# A minibinder on a response regulator: the interface, residue by residue

The starting design is an 86-residue minibinder that lays a β-sheet and a short helix against a helix of its target, a response regulator from Alphaproteobacteria.

Target sequence: MKRSADDGERRVLVVEDSLLIAMDMESLVGDCGCRVVGPVADVASGLEVARQHELDGALLDINLGDERVWPVAELLDQQGVPFVLTTGYSSSEIPPRFGDREVLQKPVALEDLQRALGLIGVLPN

Starting design: SFPRVVRLAVHKLSENEKEIVLTLDDGSTESLTVKKVDGMYEVRDAKTGELLRKMSEERARRIAARGHGIMRVLREAGVIEPAEEQ

Predicted starting complex, target first:
Amino acid sequence: MKRSADDGERRVLVVEDSLLIAMDMESLVGDCGCRVVGPVADVASGLEVARQHELDGALLDINLGDERVWPVAELLDQQGVPFVLTTGYSSSEIPPRFGDREVLQKPVALEDLQRALGLIGVLPN
Amino acid sequence: SFPRVVRLAVHKLSENEKEIVLTLDDGSTESLTVKKVDGMYEVRDAKTGELLRKMSEERARRIAARGHGIMRVLREAGVIEPAEEQ
């Protein structure tokens, strides 16, 4: 089901443990016409934000230092919140239940983010 | 959650390259570089060298006008002058 666009009201959680990369993701999400919730740096903060805020989508970095983002992904999935995964140089195994999610390699290009957000229904296609 | 940025400092590294040092409220710092080469801006994490963004000067100025995150930092530091909005 396609989602309708709304002026600057799409709320997108960013979970990323590097400040500068998180700021870059904030820039990219803003360039897509979305509002960033967070950014937050760890699983605990991601869970807290997801419980306290209405979200239209999320960008989830798979590796957050010495932990993995999967508990946040599980909560968002339970809530019906679509998400895009990002990954750096090292690959991580994606649980089979999330094997169909959009995955973007960092550094993320604006055009690829726009496409991914469109495919998951955060942006109109 | 991330500590807050409380101060910006800009240092000229060369005619085409500047460093922006962010002081955070926990006393730590982060640094990025902005290098202009052949009409392109390259924004990198100064500590790791990781490329964060690469864009034309025209696009950078347009995005900086309403930019968030790192683009807002570049505008506030005076490194990229935003384009006029129509």

The binder's sheet covers the target's L19, L20 and I21, while the binder's F2 rests on target residues 17–19, A22 and 39–41. Binder I70 lies against target M23 and D24, and the backbone at binder positions 68, 70 and 71 hydrogen-bonds to target S27. Salt bridges link binder R53 to target D24 and D31, and binder R59 to target E111.

All structures here, and all verdicts on whether binding rises, falls or holds, come from computation rather than measurement. Each step makes replacements in the binder's parent sequence, the best design up to that point.

## The binder's loops and second helix

Here is what H68→R does to the binder: it sharply lowers predicted affinity. H68 lies against the target's G30 and bonds to S27 through its backbone. Arginine could keep such a bond in principle, but the variant cannot be placed reliably on the target, so the cause is unclear.

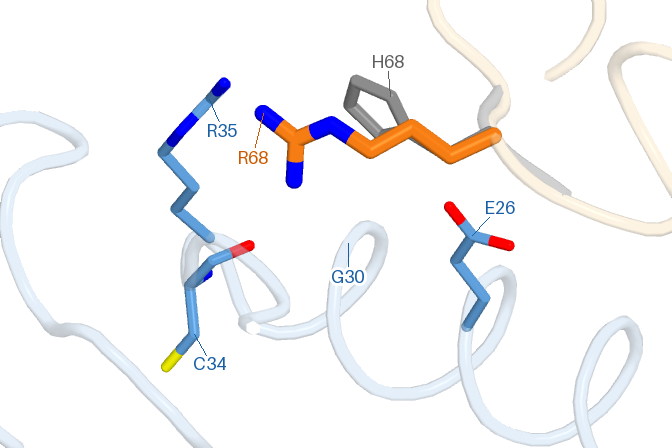
H68→R is overlaid on the parent pose near target E26, G30, C34 and R35, with the old side chain gray, the new one orange and target residues blue. Only one of the repeated predictions is pictured each time, with dashes for its possible hydrogen bonds; the description keeps to bonds found in a majority of the models.

When E50→M is introduced into the parent sequence, predicted binding declines. The glutamate only grazes the target's I21, whereas methionine packs against it. Elsewhere, however, binder M71 loses its backbone hydrogen bond to target S27, which may outweigh the new nonpolar contact.

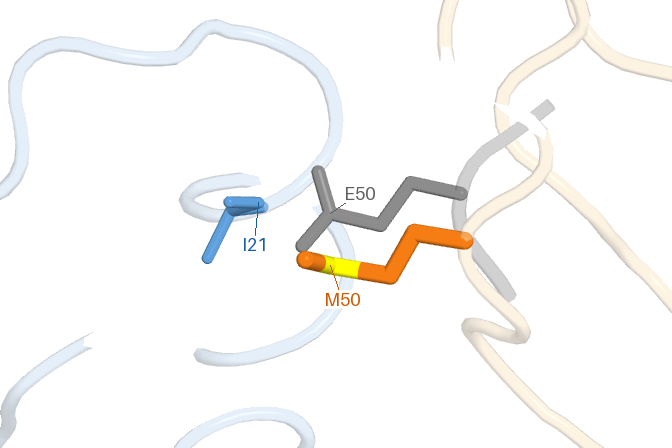
E50→M is shown beside target I21.

With L32→M, R59→Q and I70→V in place, the binder is expected to hold the target far more loosely. In the parent, L32 touches target L20, R59 pairs with E111, and I70 sits on M23 and D24. Glutamine cannot form a salt bridge, but without a dependable model of the complex, no one replacement can be blamed.

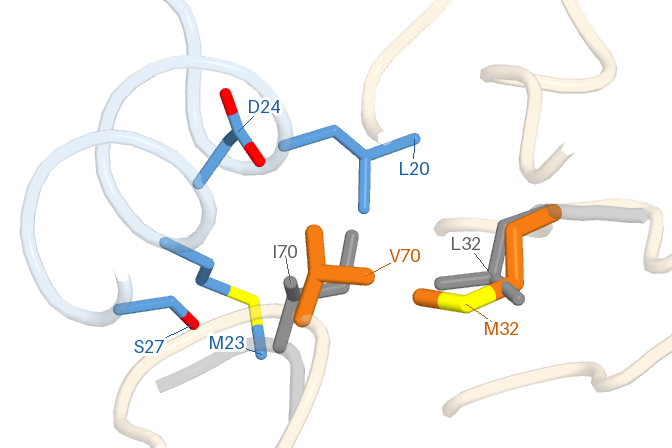
I70→V and L32→M are overlaid on the parent pose with target L20, M23, D24 and S27.

## The N-terminal loop and the face of the sheet

The next step pairs F2→L with V73→I, and the prediction is reduced binding. F2 spreads its ring over a broad patch of the target, and V73 touches target M23. Leucine offers less surface than phenylalanine, a plausible cost, though the variant's position is uncertain and the two effects cannot be separated.

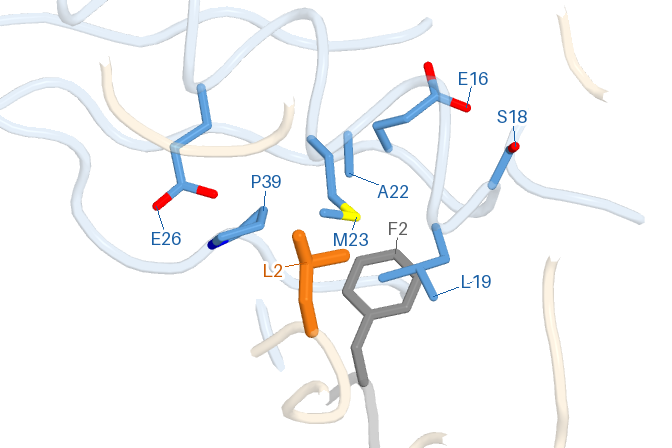
F2→L is overlaid on the parent pose among target residues including L19, A22 and P39.

If the binder receives F2→M, L52→N and I63→F, it is predicted to bind much less strongly. Together these remove the ring at position 2, put a polar amide where L52 meets target L20 and I21, and enlarge a residue that only brushes target D31. Any of them could matter, and no trustworthy pose emerges to decide among them.

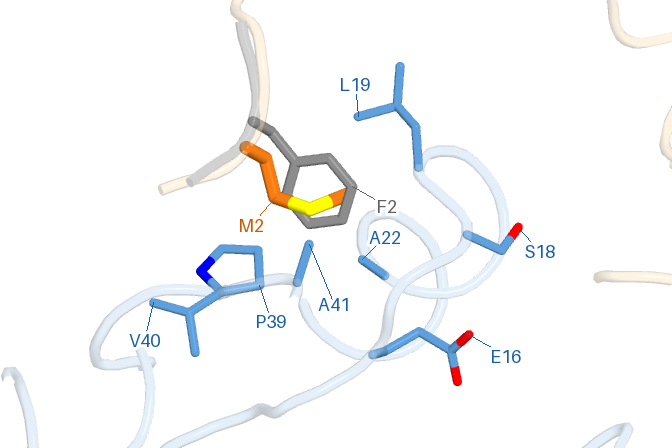
F2→M is shown with target residues including L19, A22, P39 and A41.

The effect of E30→K, L32→K and I70→R is a steep fall in predicted affinity. The original residues all lie against nonpolar target side chains: E30 on L19 and L20, L32 on L20, and I70 on M23. Burying positive charges there would probably be costly, although the variant's own contacts cannot be established.

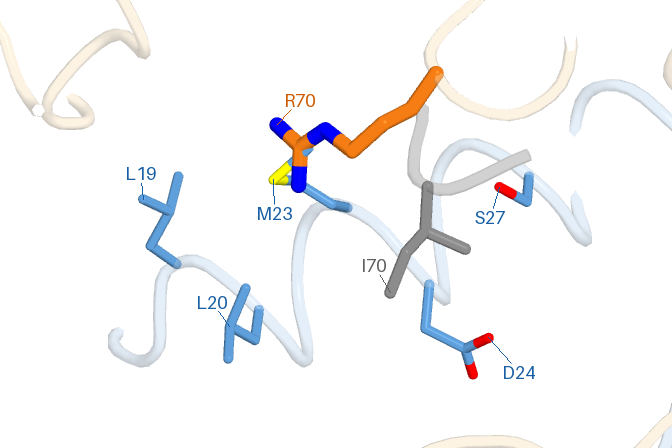
I70→R is overlaid on the parent pose with target L19, L20, M23, D24 and S27.

When L51→F enters the parent sequence, modelled binding declines steeply. L51 makes only glancing contact with the target's P107. Aromatic rings often stack well on proline, but this variant finds no convincing placement, and so slight an original contact does not explain the loss.

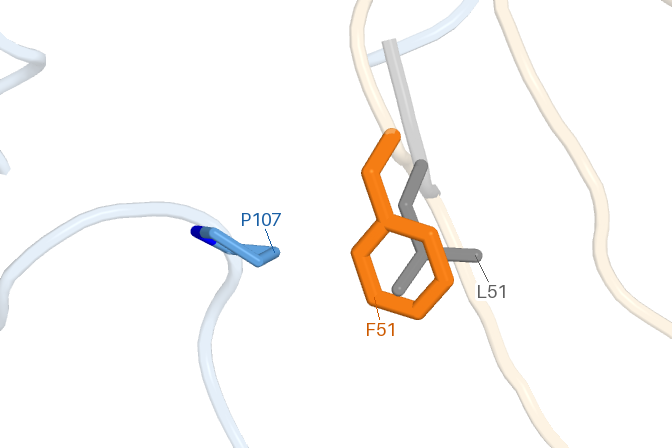
L51→F is shown beside target P107.

Carrying L52→Y, the binder is computed to hold the target more loosely. Leucine packs against target L20 and I21, whereas tyrosine leaves both and merely skims S18. Binder D45 loses touch with L20, and binder H68 and I70 lose their backbone bonds to S27, though H68 now rests against that serine. The large polar ring seems to fit poorly, unsettling contacts well beyond its own.

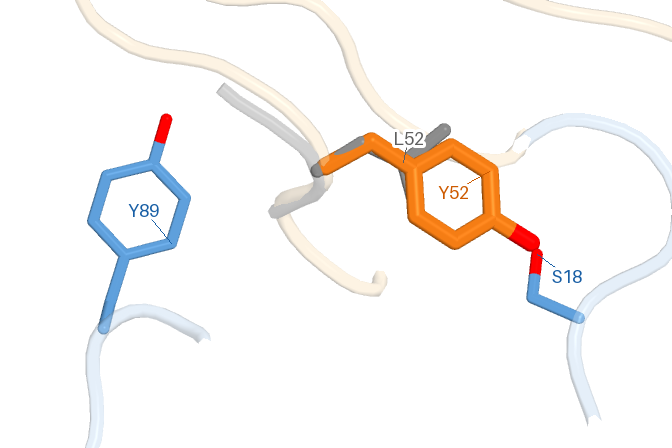
L52→Y is shown near target S18 and Y89, with the parent binder overlaid on the new pose.

## Along the target's central helix

For E30→W, the prediction is greatly reduced binding. The glutamate lies against target L19 and L20, which might seem to invite a hydrophobic residue. Yet the variant has no reliable pose. The indole may be too bulky, or the acid itself may matter, since the earlier lysine variant also lacks it.

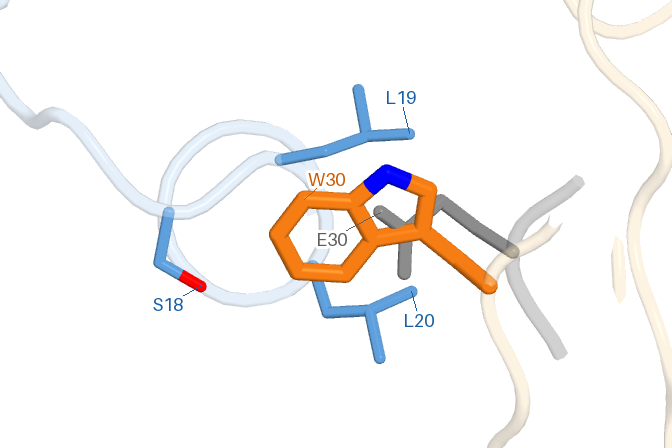
E30→W is shown with target S18, L19 and L20.

Given I63→A, H68→R and I70→L together, the binder is predicted to bind more strongly, and this variant becomes the parent sequence. R68 keeps the histidine's contacts with target S27 and G30 and adds a salt bridge to D31, which binder R66 now pairs with too. L70 preserves the isoleucine's packing and backbone bonds, and A63 still only brushes D31.

H68→R alone is strongly unfavorable in the first step, so context evidently matters. The smaller residue at 63 may make room for the arginines around D31, but no variant tests this separately.

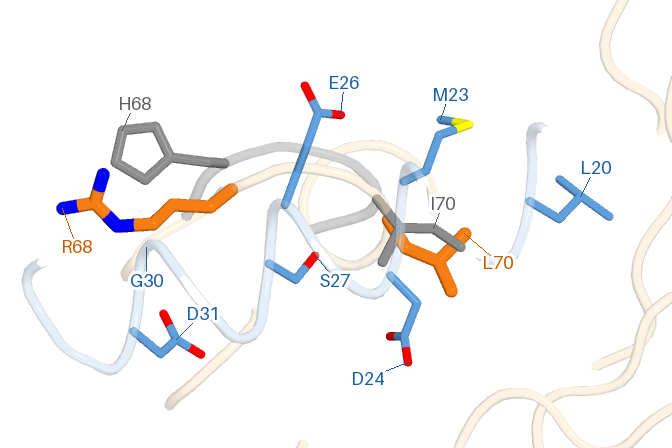
I70→L and H68→R are shown with target residues including M23, D24, S27, G30 and D31.

Here is what F2→L does by itself in the new parent: it lowers predicted affinity. Phenylalanine reaches the target's D17, S18, L19, A22, P39 and A41, while leucine keeps only L19 and P39. The broad ring appears to cover a patch that a smaller aliphatic side chain cannot.

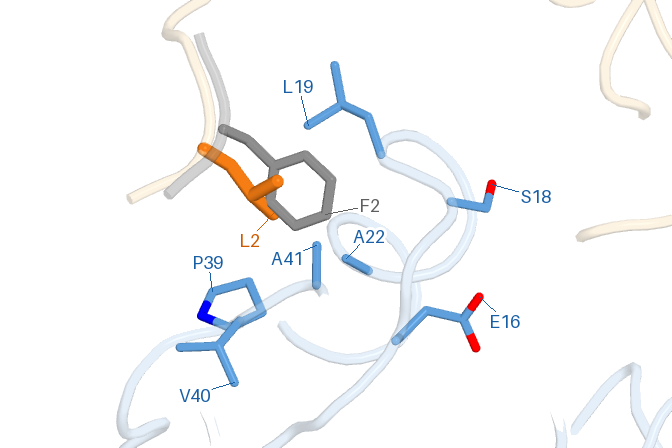
F2→L is shown with target residues including S18, L19, A22, P39 and A41.

When L70→V is introduced, predicted binding drops markedly. Valine still packs on target M23 and D24 and keeps the backbone-to-backbone bond with M23. However, its backbone bond to S27 is gone, and binder L51 loses contact with target P107. Both isoleucine and leucine support the S27 bond, so the shorter side chain may seat this segment differently.

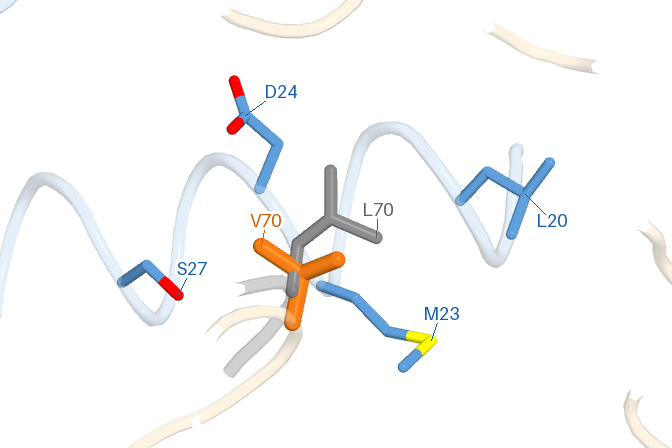
L70→V is shown with target L20, M23, D24 and S27.

## The fifth strand and its surroundings

Once F2→W, L52→F and R68→H are made, the binder is expected to bind far more loosely. Tryptophan keeps the contacts of F2 and adds target E16, and F52 reaches target I21 as well as L20. H68, though, gives up the salt bridge to target D31. That loss may contribute, as may strain from the larger rings; the added contacts do not bring a better prediction.

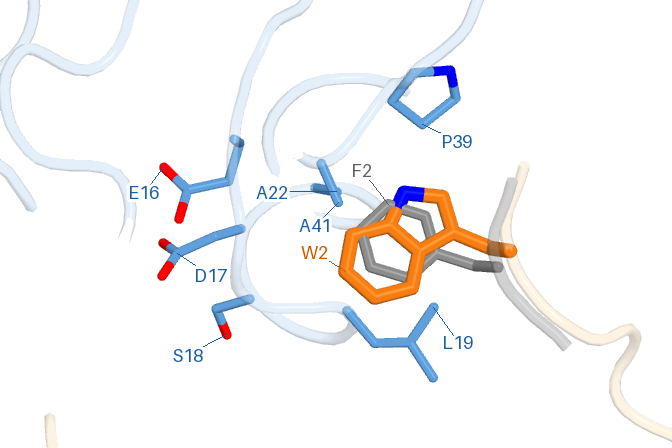
F2→W is shown with target E16, D17, S18, L19, A22, P39 and A41.

The following step combines L52→I and S56→T, and the prediction is greatly enhanced binding. Both are carried forward. In the current parent L52 packs only on target L20, whereas isoleucine engages L20, I21 and D24. Position 56 has no lasting target contact as either residue. This points toward I52, but β-branched residues generally favor strands, so both replacements could help by steadying the fifth strand.

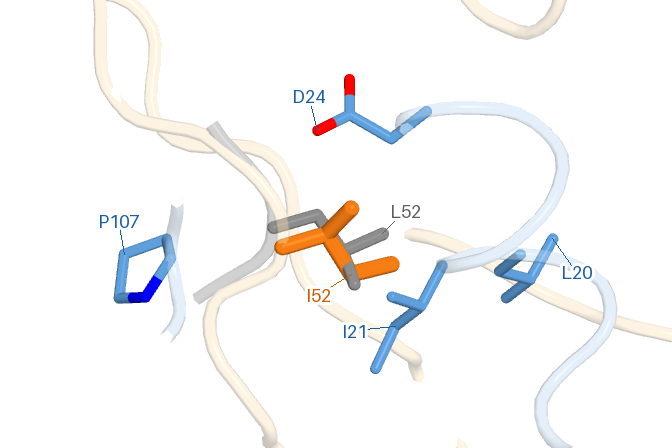
L52→I is shown with target L20, I21, D24 and P107.

If the binder is edited by A64→V, it is predicted to bind more strongly, and the valine joins the parent sequence. Neither residue makes steady contact with the target, and binder V73 even loses its contact with target M23. The interface therefore does not account for the gain; better packing within the binder is one possibility.

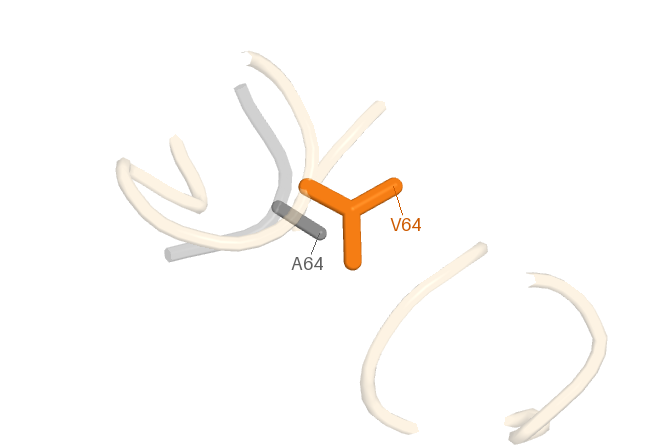
A64→V is shown, with no target residue close enough to be drawn.

The result of R53→Q with G69→V is much lower predicted affinity. R53 lies against target D24 and L28 and forms a salt bridge with D24. Glutamine instead meets target K106 and P107, hydrogen-bonding to the K106 backbone. Where G69 lightly touches target M23, E26 and S27, valine packs on M23 and bonds to D24 through its backbone.

The whole binder shifts: its F2 leaves target D17, S18 and A41 for M23 and E26, and its M40 reaches target Y89. Either the lost charge or the bulk added to a glycine loop could drive this movement, and the parent is retained.

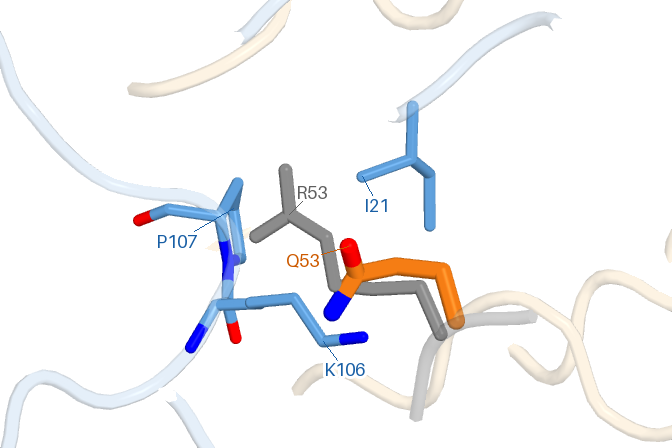
R53→Q is shown near target I21, K106 and P107, with the parent binder overlaid on the new pose.

## What the target asks of a binder

The best design carries L52→I, S56→T, I63→A, A64→V, H68→R and I70→L. Its interface is modelled with confidence, and its predicted binding is far stronger than that of the starting design.

Final design: SFPRVVRLAVHKLSENEKEIVLTLDDGSTESLTVKKVDGMYEVRDAKTGELIRKMTEERARRAVARGRGLMRVLREAGVIEPAEEQ

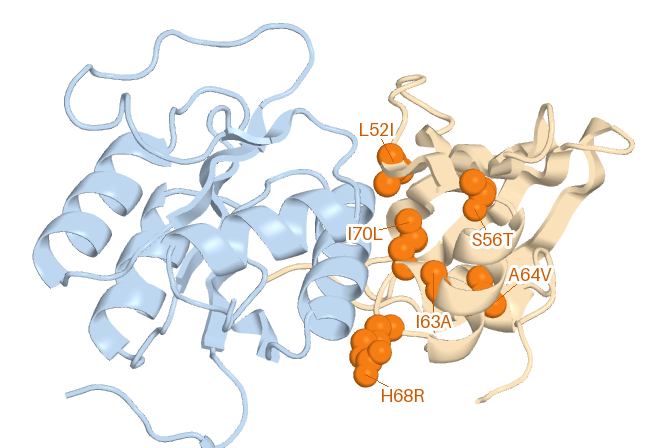
The final complex is shown with the target pale blue, the binder pale orange and side chains that differ from the start as orange spheres.

The predictions favor close-fitting hydrophobic side chains along the target's helix. That means phenylalanine at binder position 2 over target L19, A22 and P39, isoleucine at 52 against L20 and I21 (tested together with T56), and leucine at 70 against M23. The best design also keeps L24, E30, L32 and D45 over the target's L19 and L20, L51 beside its P107, and the backbone bonds from positions 68, 70 and 71 to its S27.

Around this core, they favor arginines facing the target's acids: R53 at D24, R59 at E111, and R66 and R68 at D31, with R68 favorable only in the company of A63 and L70. Away from the interface, they prefer valine at 64.

They disfavor smaller side chains at binder positions 2 and 70, methionine at 50, large rings at 30, 51 and 52, and combinations that put positive charge on the target's nonpolar face or dislodge the binder from D24 and S27.